# A nanobody against archaeal ribosomal protein uL13

The target was uL13, a protein of the archaeal large ribosomal subunit. Its site was a largely helical surface, where exposed hydrophobic side chains lay among lysines and arginines.

Target sequence: MTVIDGTDLVLGRMSSHIAKRLLNGEKIDLVNAERVVIIGREESATQKFRKRIELAQKGNPEKGPKYPRMPDKIVKLSIRGMLPFKKSRGRKAFENLKTHIGVPKELEKENMETVEEAKKDLERQYIRMAKLSRQLGARWH

Starting nanobody: EVQLVESGGGLVQAGGSLRLSCVASGIDLDEFNFAWYRQPPGNERDWVATIIFSLAIYADSVKGRFTVSRDNAKNTLYLQMNSLEPEDTATYYCWDAGWIIWGQGTLVTVSS

Structure prediction before any mutation:
């Protein structure tokens, strides 16, 4: 089992890294999902996420899952999209993933990895997952 | 505005080829975090291919026939489809993990 700290990791790059390891059979706990970042302008991200939540629920000809608002579920959705979820390999890979807001007590003493190639670039605009989720109406501790 | 726009679809005879493009605007594509999906008429959306860093993975039904690639300078993703079969008829979507966003789709019809 591997514990990855999501703090300051760019969502897409982090999800690609995690998806690859899940497909290789690793069990992964992602902690601090609320500290993951999306590169881009804050208003654009909030507006886009809000709009597609509304559109996916109204008159959409394809039946997709509802878009989540909680940080750990948003991260999990990004990773799921990288996996061949409808195939046994992808489903098994996804079942080996757990995502968490903060650090669960049972994982506090575990060695935590980071993903250096996914660390945010300080020169680019970003929004933290916690702020995005709260702007979408999510609440947690 | 942030969006993904697919293009290159159309009508093609069985055995033919098409190359689909997905152009990102308003965002930069993360070079490691995208996939192609398709939705056959009357069916659910189905995974086609994913590119993760230098690793490309494909659905068994398209392996050996389809190839994914990207041009980061043009902010564009590609799906090269060869040896097309009628069962490949679908609306094709690109998807980005960094914003968890879908394109609007491009229709591919393969006639027998």
């Amino acid at each position: 089992m591997t514990v990855i700290d999501g703090t300051d990791l760019v969502l897409g790059r982090m999800s690609s890294h995690i998806a690859k390891r899940l497909l290789n059979g690793e069990k992964i706990d992602l902690v601090n999902a609320e500290r993951v970042v999306i590169i881009g302008r804050e208003e654009s991200a909030t507006q886009k996420f809000r709009k597609r939540i509304e559109l996916a629920q109204k008159g959409n000809p394809e039946k997709g899952p509802k878009y989540p608002r909680m940080p750990d579920k948003i991260v999990k959705l990004s990773i799921r999209g990288m996996l061949p979820f409808k195939k046994s390999r992808g489903r098994k890979a996804f079942e080996n993933l757990k995502t968490h807001i903060g650090v669960p007590k049972e994982l506090e003493k575990e060695n935590m990895e980071t993903v250096e190639e996914a660390k945010k670039d300080l020169e680019r605009q970003y929004i933290r997952m916690a702020k995005l989720s709260r702007q979408l109406g999510a609440r947690w501790h | 505005e942030v969006q993904l726009v697919e293009s290159g679809g159309g009508l093609v005879q069985a055995g033919g080829s098409l190359r689909l493009s997905c152009v990102a605007s308003g965002i930069d594509l993360d070079e490691f975090n995208f996939a192609w999906y398709r939705q056959p008429p009357g069916n659910e959306r189905d995974w086609v291919a994913t590119i993760i860093f230098s690793l490309a993975i494909y659905a068994d039904s398209v392996k050996g026939r389809f190839t994914v690639s990207r041009d980061n300078a043009k902010n564009t993703l590609y799906l090269q489809m060869n040896s097309l079969e009628p069962e490949d008829t679908a609306t094709y979507y690109c998807w980005d993990a960094g914003w968890i966003i879908w394109g609007q789709g491009t229709l591919v019809t393969v006639s027998s």

Numbering runs sequentially along each chain and follows no antibody scheme. All structures and binding outcomes here were predicted by computer, and none was measured. Each mutant was built on, and compared with, the best design so far, called the working design. Substitutions always refer to the nanobody.

## CDR3 and the helices beneath it

I57L+A97V+I100G scored far below the starting design. Nanobody Ile100 had packed against target Leu11, Ile74, Leu77 and Ser78, and Ala97 against Met82, while Ile57 in CDR2 only grazed the surface. The mutant had no reliable pose. Glycine removes a hydrophobic side chain and loosens the backbone, a plausible cause, although the three substitutions could not be separated.

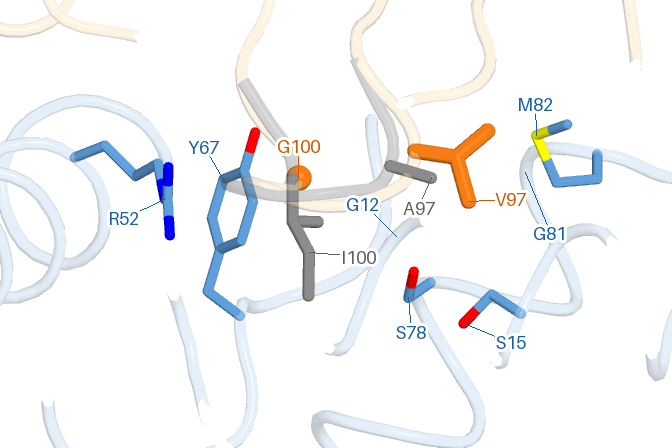
I100G and A97V laid onto the earlier pose near target Arg52, Ser78 and Met82, with old side chains gray, new ones orange and target residues blue. In every panel, a dashed line is a polar contact in that particular model; the discussion ignores those that don't recur across predictions.

With W99F, predicted affinity fell. The tryptophan had packed against target Ile38, Ser44, Ala45 and Lys48 and hydrogen-bonded to the backbone of Ile39, while its own backbone bonded to Arg52. Phenylalanine, smaller and lacking a ring NH, kept only Ile38 and Ala45. A new salt bridge from framework Asp46 to target Lys86 apparently did not compensate.

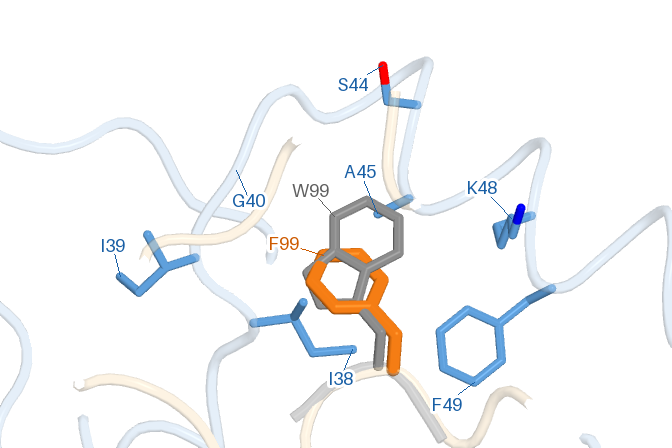
W99F beside target Ile38, Ile39, Ala45 and Lys48.

G98I was predicted to be severely damaging. Gly98 had lightly touched target Leu11, Gly12 and Ile38, and the mutant could not be placed with confidence. With the rest of the nanobody unchanged, a branched side chain may have lacked room or disturbed the loop.

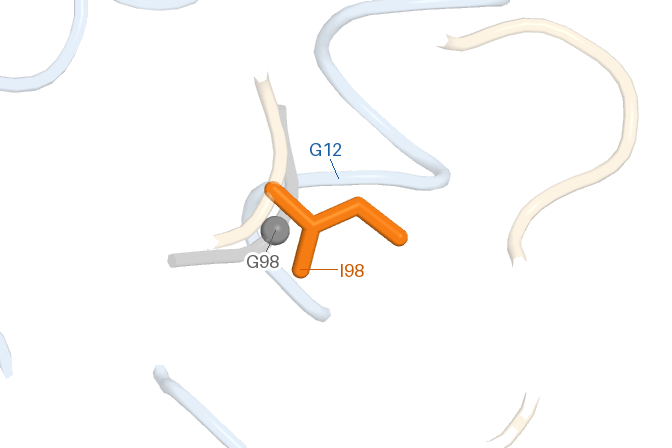
G98I next to target Gly12.

Predicted affinity also decreased sharply with D30R+A97I+I100D, which gave no dependable pose. Nanobody Asp30 had rested against target Arg13, so arginine there risked repulsion. Isoleucine added bulk beside target Met82, and aspartate put a charge where Ile100 had met hydrophobic residues. Any of these could have contributed.

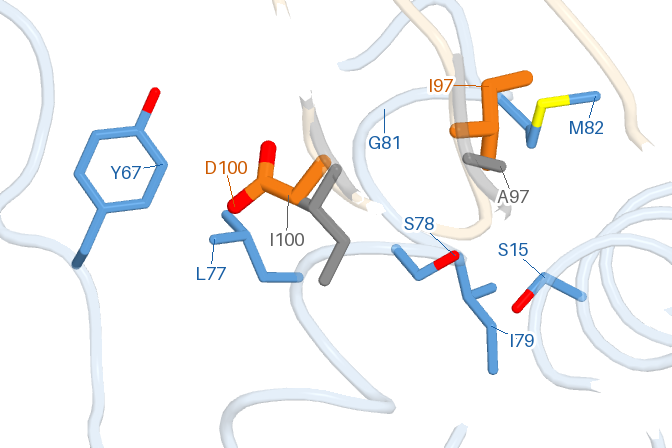
I100D and A97I laid onto the earlier pose near target Leu77, Ser78 and Met82.

## CDR1 and CDR2 near target Ser16 and Met82

F34W scored far below the working design, still the starting sequence. Both rings made only marginal contact with target Met82, so the contacts did not explain the loss. Position 34 may matter more for supporting the nanobody's own loops.

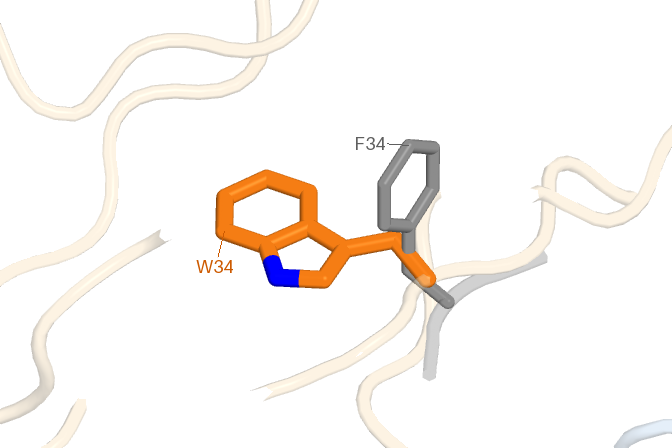
F34W, with no target residue close enough to be drawn.

N33W+F34L+L55V was expected to reduce affinity greatly. All three original residues had only brushed the target: Asn33 at Gly12, Arg13, Ser16 and Met82, Phe34 at Met82, and Leu55 at Lys20. No credible pose emerged. Tryptophan may have crowded the surface, but the two smaller replacements could also have altered the loops.

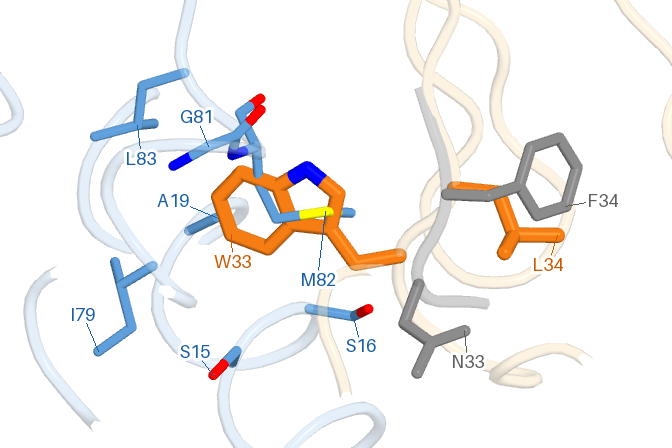
N33W and F34L laid onto the earlier pose near target Ser16, Gly81 and Met82.

I52W made predicted affinity fall steeply. Ile52 in CDR2 had packed against target Ser16 and Lys20, and the mutant's placement was uncertain. The large indole ring probably could not fit against this helix.

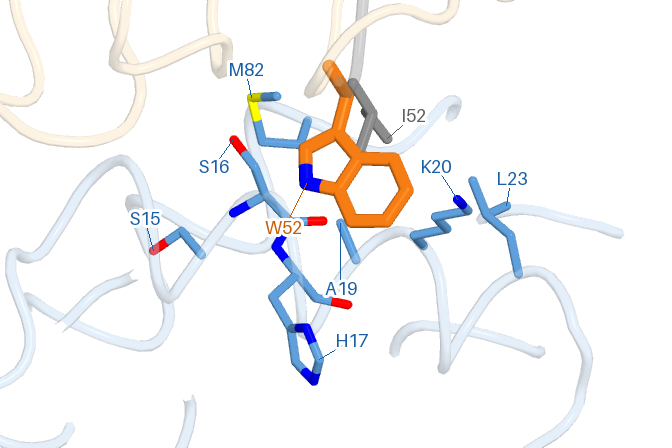
I52W laid onto the earlier pose near target Ser16, Lys20 and Met82.

## CDR2 and CDR3 across the site

I52G+G98I+W99F scored above the starting sequence and became the working design. The pose shifted. Gly52 gave up the isoleucine's packing and only skimmed target Ser16 and Met82. Ile98 now packed on Leu11 and made a backbone hydrogen bond to Tyr67, while Phe99 lay against Lys48 and Phe49 and retained the backbone bond to Arg52. Nanobody Gly26 and Asn33 gained hydrogen bonds to target Lys48 and Gly12, respectively, although the framework lost polar contacts to Gly81 and Lys86.

G98I and W99F had each been unfavorable alone, so their effects depended on context. Removing bulk at position 52 may have let the nanobody settle where both fitted, but I52G was never tested by itself.

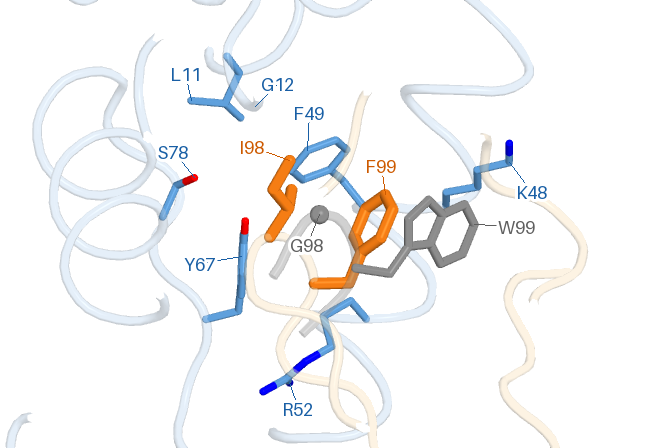
W99F and G98I, with the old nanobody laid onto the new pose, near target Leu11, Lys48, Phe49, Arg52 and Tyr67.

G52E+S54T+F99M was predicted to be highly damaging and left no trustworthy pose. It put a charged side chain at the newly vacated position 52, added a methyl group where Ser54 hydrogen-bonded to target Ser16, and replaced the ring against target Phe49 with a flexible chain. Their separate costs remained unknown.

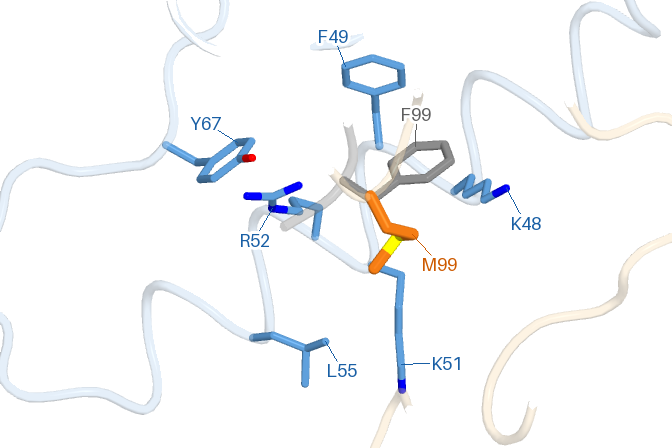
F99M among target Lys48, Phe49 and Arg52.

## Around target Arg13, Met82 and Pro84

For G26S+F53M+I57Y, predicted affinity decreased substantially. Ser26 kept the backbone bond to target Lys48. Tyr57 preserved packing on Leu23 and Pro84 and added a hydrogen bond to the backbone of Met82. Met53, however, kept only Arg13, losing the phenylalanine's contact with Glu117 and backbone bond to Ser16. Nanobody Ser54 also lost a hydrogen bond to Ser16, and Leu55 its packing on Leu23. A looser CDR2 may have outweighed the new bond.

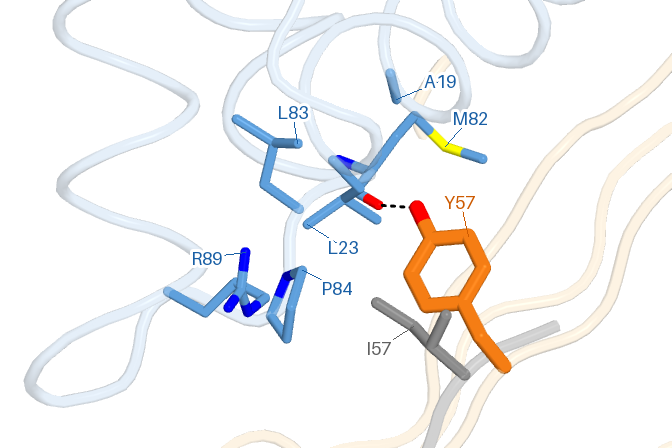
I57Y beside target Leu23, Met82 and Pro84.

A97V was predicted to be tolerated, scoring about level with the working design, and was not carried forward. Alanine had packed on target Gly81, and valine reached Ser78 and Met82 as well. Elsewhere, nanobody Asp30 gained a salt bridge to target Arg124, while CDR2 lost contacts with Ser16, Met82 and Glu117. The gains and losses may have cancelled.

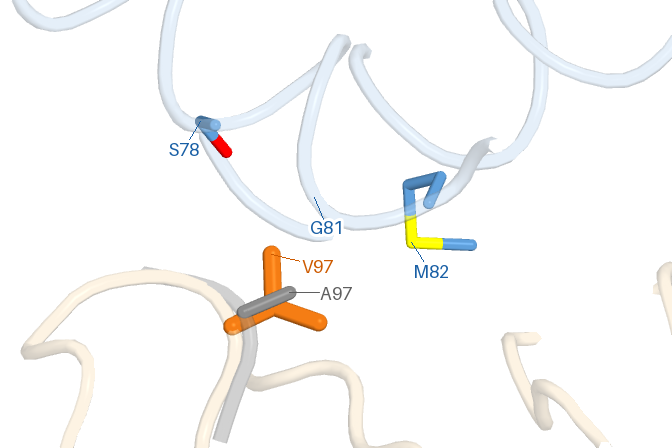
A97V against target Ser78, Gly81 and Met82.

E31Y+T50Y+G52L scored far below the working design. Nanobody Glu31 had formed salt bridges with target Arg13 and Arg124 and packed on Ile39, and Thr50 had packed on Met82. The mutant had no convincing pose. Losing the charge, or adding bulk at positions 50 and 52 near Met82, could each account for that.

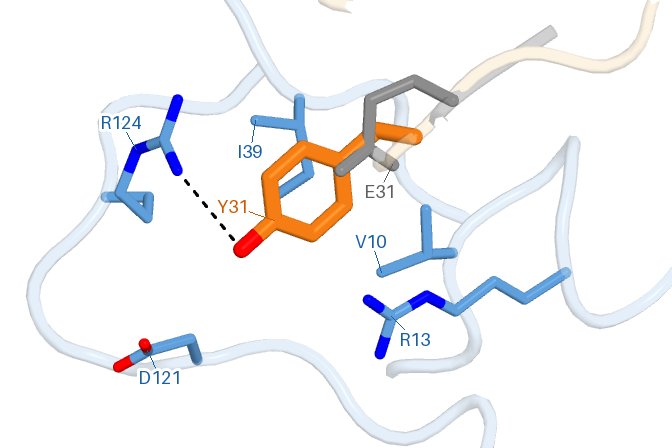
E31Y near target Arg13, Ile39 and Arg124.

## Along the target's Ser16 helix and beside Arg52

S54L+F99K+I101K was expected to reduce affinity drastically, and its pose could not be established. Leucine removed the Ser54 hydroxyl that had bonded to target Ser16. The lysines replaced Phe99, which had packed on Lys48 and Phe49, and Ile101, which had grazed Arg52. Repulsion from this basic patch was one plausible contributor.

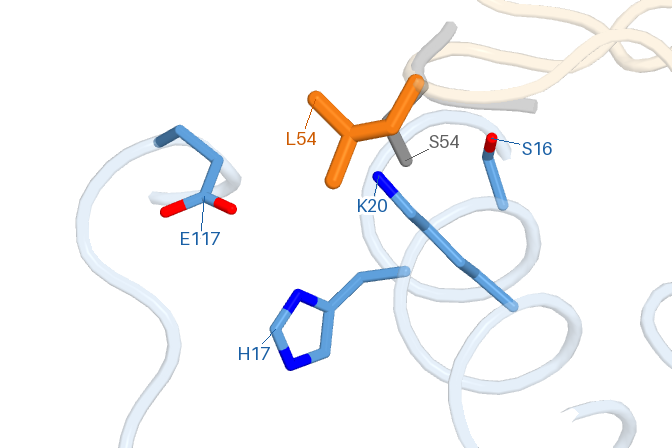
S54L laid onto the earlier pose near target Ser16, His17 and Lys20.

Predicted affinity likewise fell a long way with S54T+I57Y+F99R, again without a reliable pose. Threonine added branching beside target Ser16, tyrosine enlarged the residue on Leu23 and Pro84, and arginine brought positive charge toward Lys48 and Arg52. Each replacement of Phe99 had accompanied a change at position 54, so the ring's importance remained an inference.

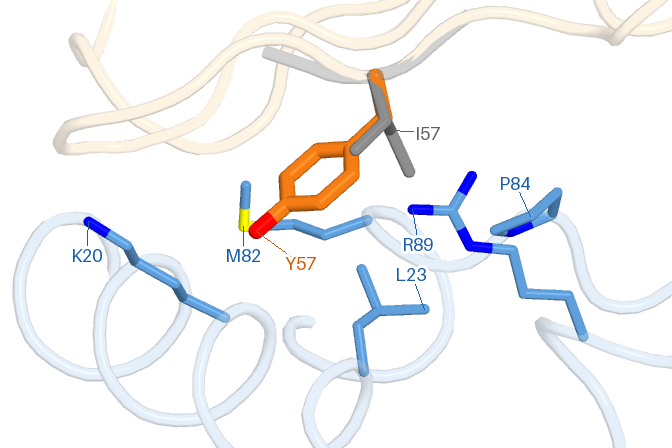
I57Y laid onto the earlier pose near target Leu23, Met82 and Pro84.

With S54D, predicted affinity rose, and this mutant became the working design. Serine had bonded to target Ser16 through both side chain and backbone, whereas Asp54 made a backbone hydrogen bond to Lys20. Neighboring Phe53 gained packing on target Gly12 and Ser16 but left Glu117, and Leu55 left Met82. A negative charge may suit the vicinity of Lys20, but no salt bridge appeared, so the benefit could also have come from reseating CDR2.

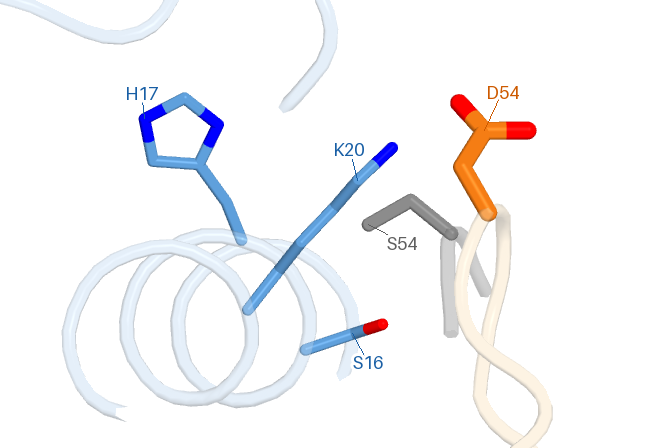
S54D beside target Ser16, His17 and Lys20.

## The whole interface

The best design overall carried I52G+S54D+G98I+W99F. It scored far above the starting nanobody, and its interface was predicted with confidence.

Final nanobody: EVQLVESGGGLVQAGGSLRLSCVASGIDLDEFNFAWYRQPPGNERDWVATIGFDLAIYADSVKGRFTVSRDNAKNTLYLQMNSLEPEDTATYYCWDAIFIIWGQGTLVTVSS

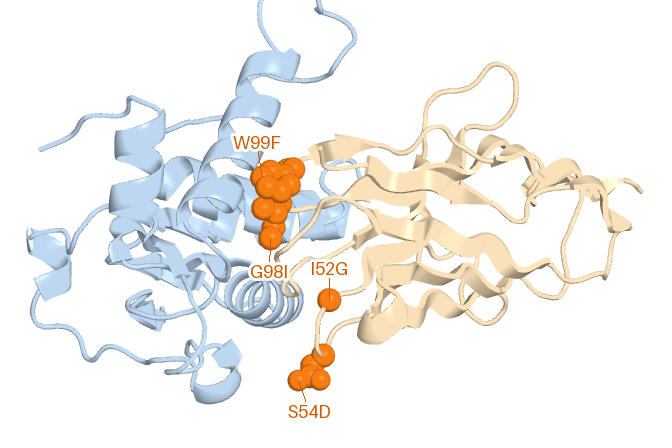
The final complex, with the target pale blue, the nanobody pale orange and side chains that differ from the start shown as orange spheres.

The predictions favored a hydrophobic CDR3, with Ile98 on target Leu11, Phe99 on Lys48, Phe49 and Arg52, and Ile100 on Leu77, supported by backbone bonds to Tyr67 and Arg52. In CDR2, they favored an aromatic Phe53 against target Gly12, Arg13 and Ser16, and aliphatic Leu55 and Ile57 over Leu23 and Pro84. Nanobody Thr50 and Asn33 covered target Met82, while Trp47 packed on Pro84 and Trp95 on Gly81. Acidic side chains suited the basic rim: nanobody Glu31 paired with Arg13 and Arg124, Asp46 paired with Lys87, and Asp54 sat by Lys20.

The predictions argued against tryptophan at nanobody positions 34 and 52. Less certainly, because the substitutions came in groups, they disfavored positive charge at 99 and 101, glycine or aspartate at 100, and loss of the acid at 31. Ile98 and Phe99 were favored only as a set with Gly52, and each was predicted to reduce affinity when introduced alone.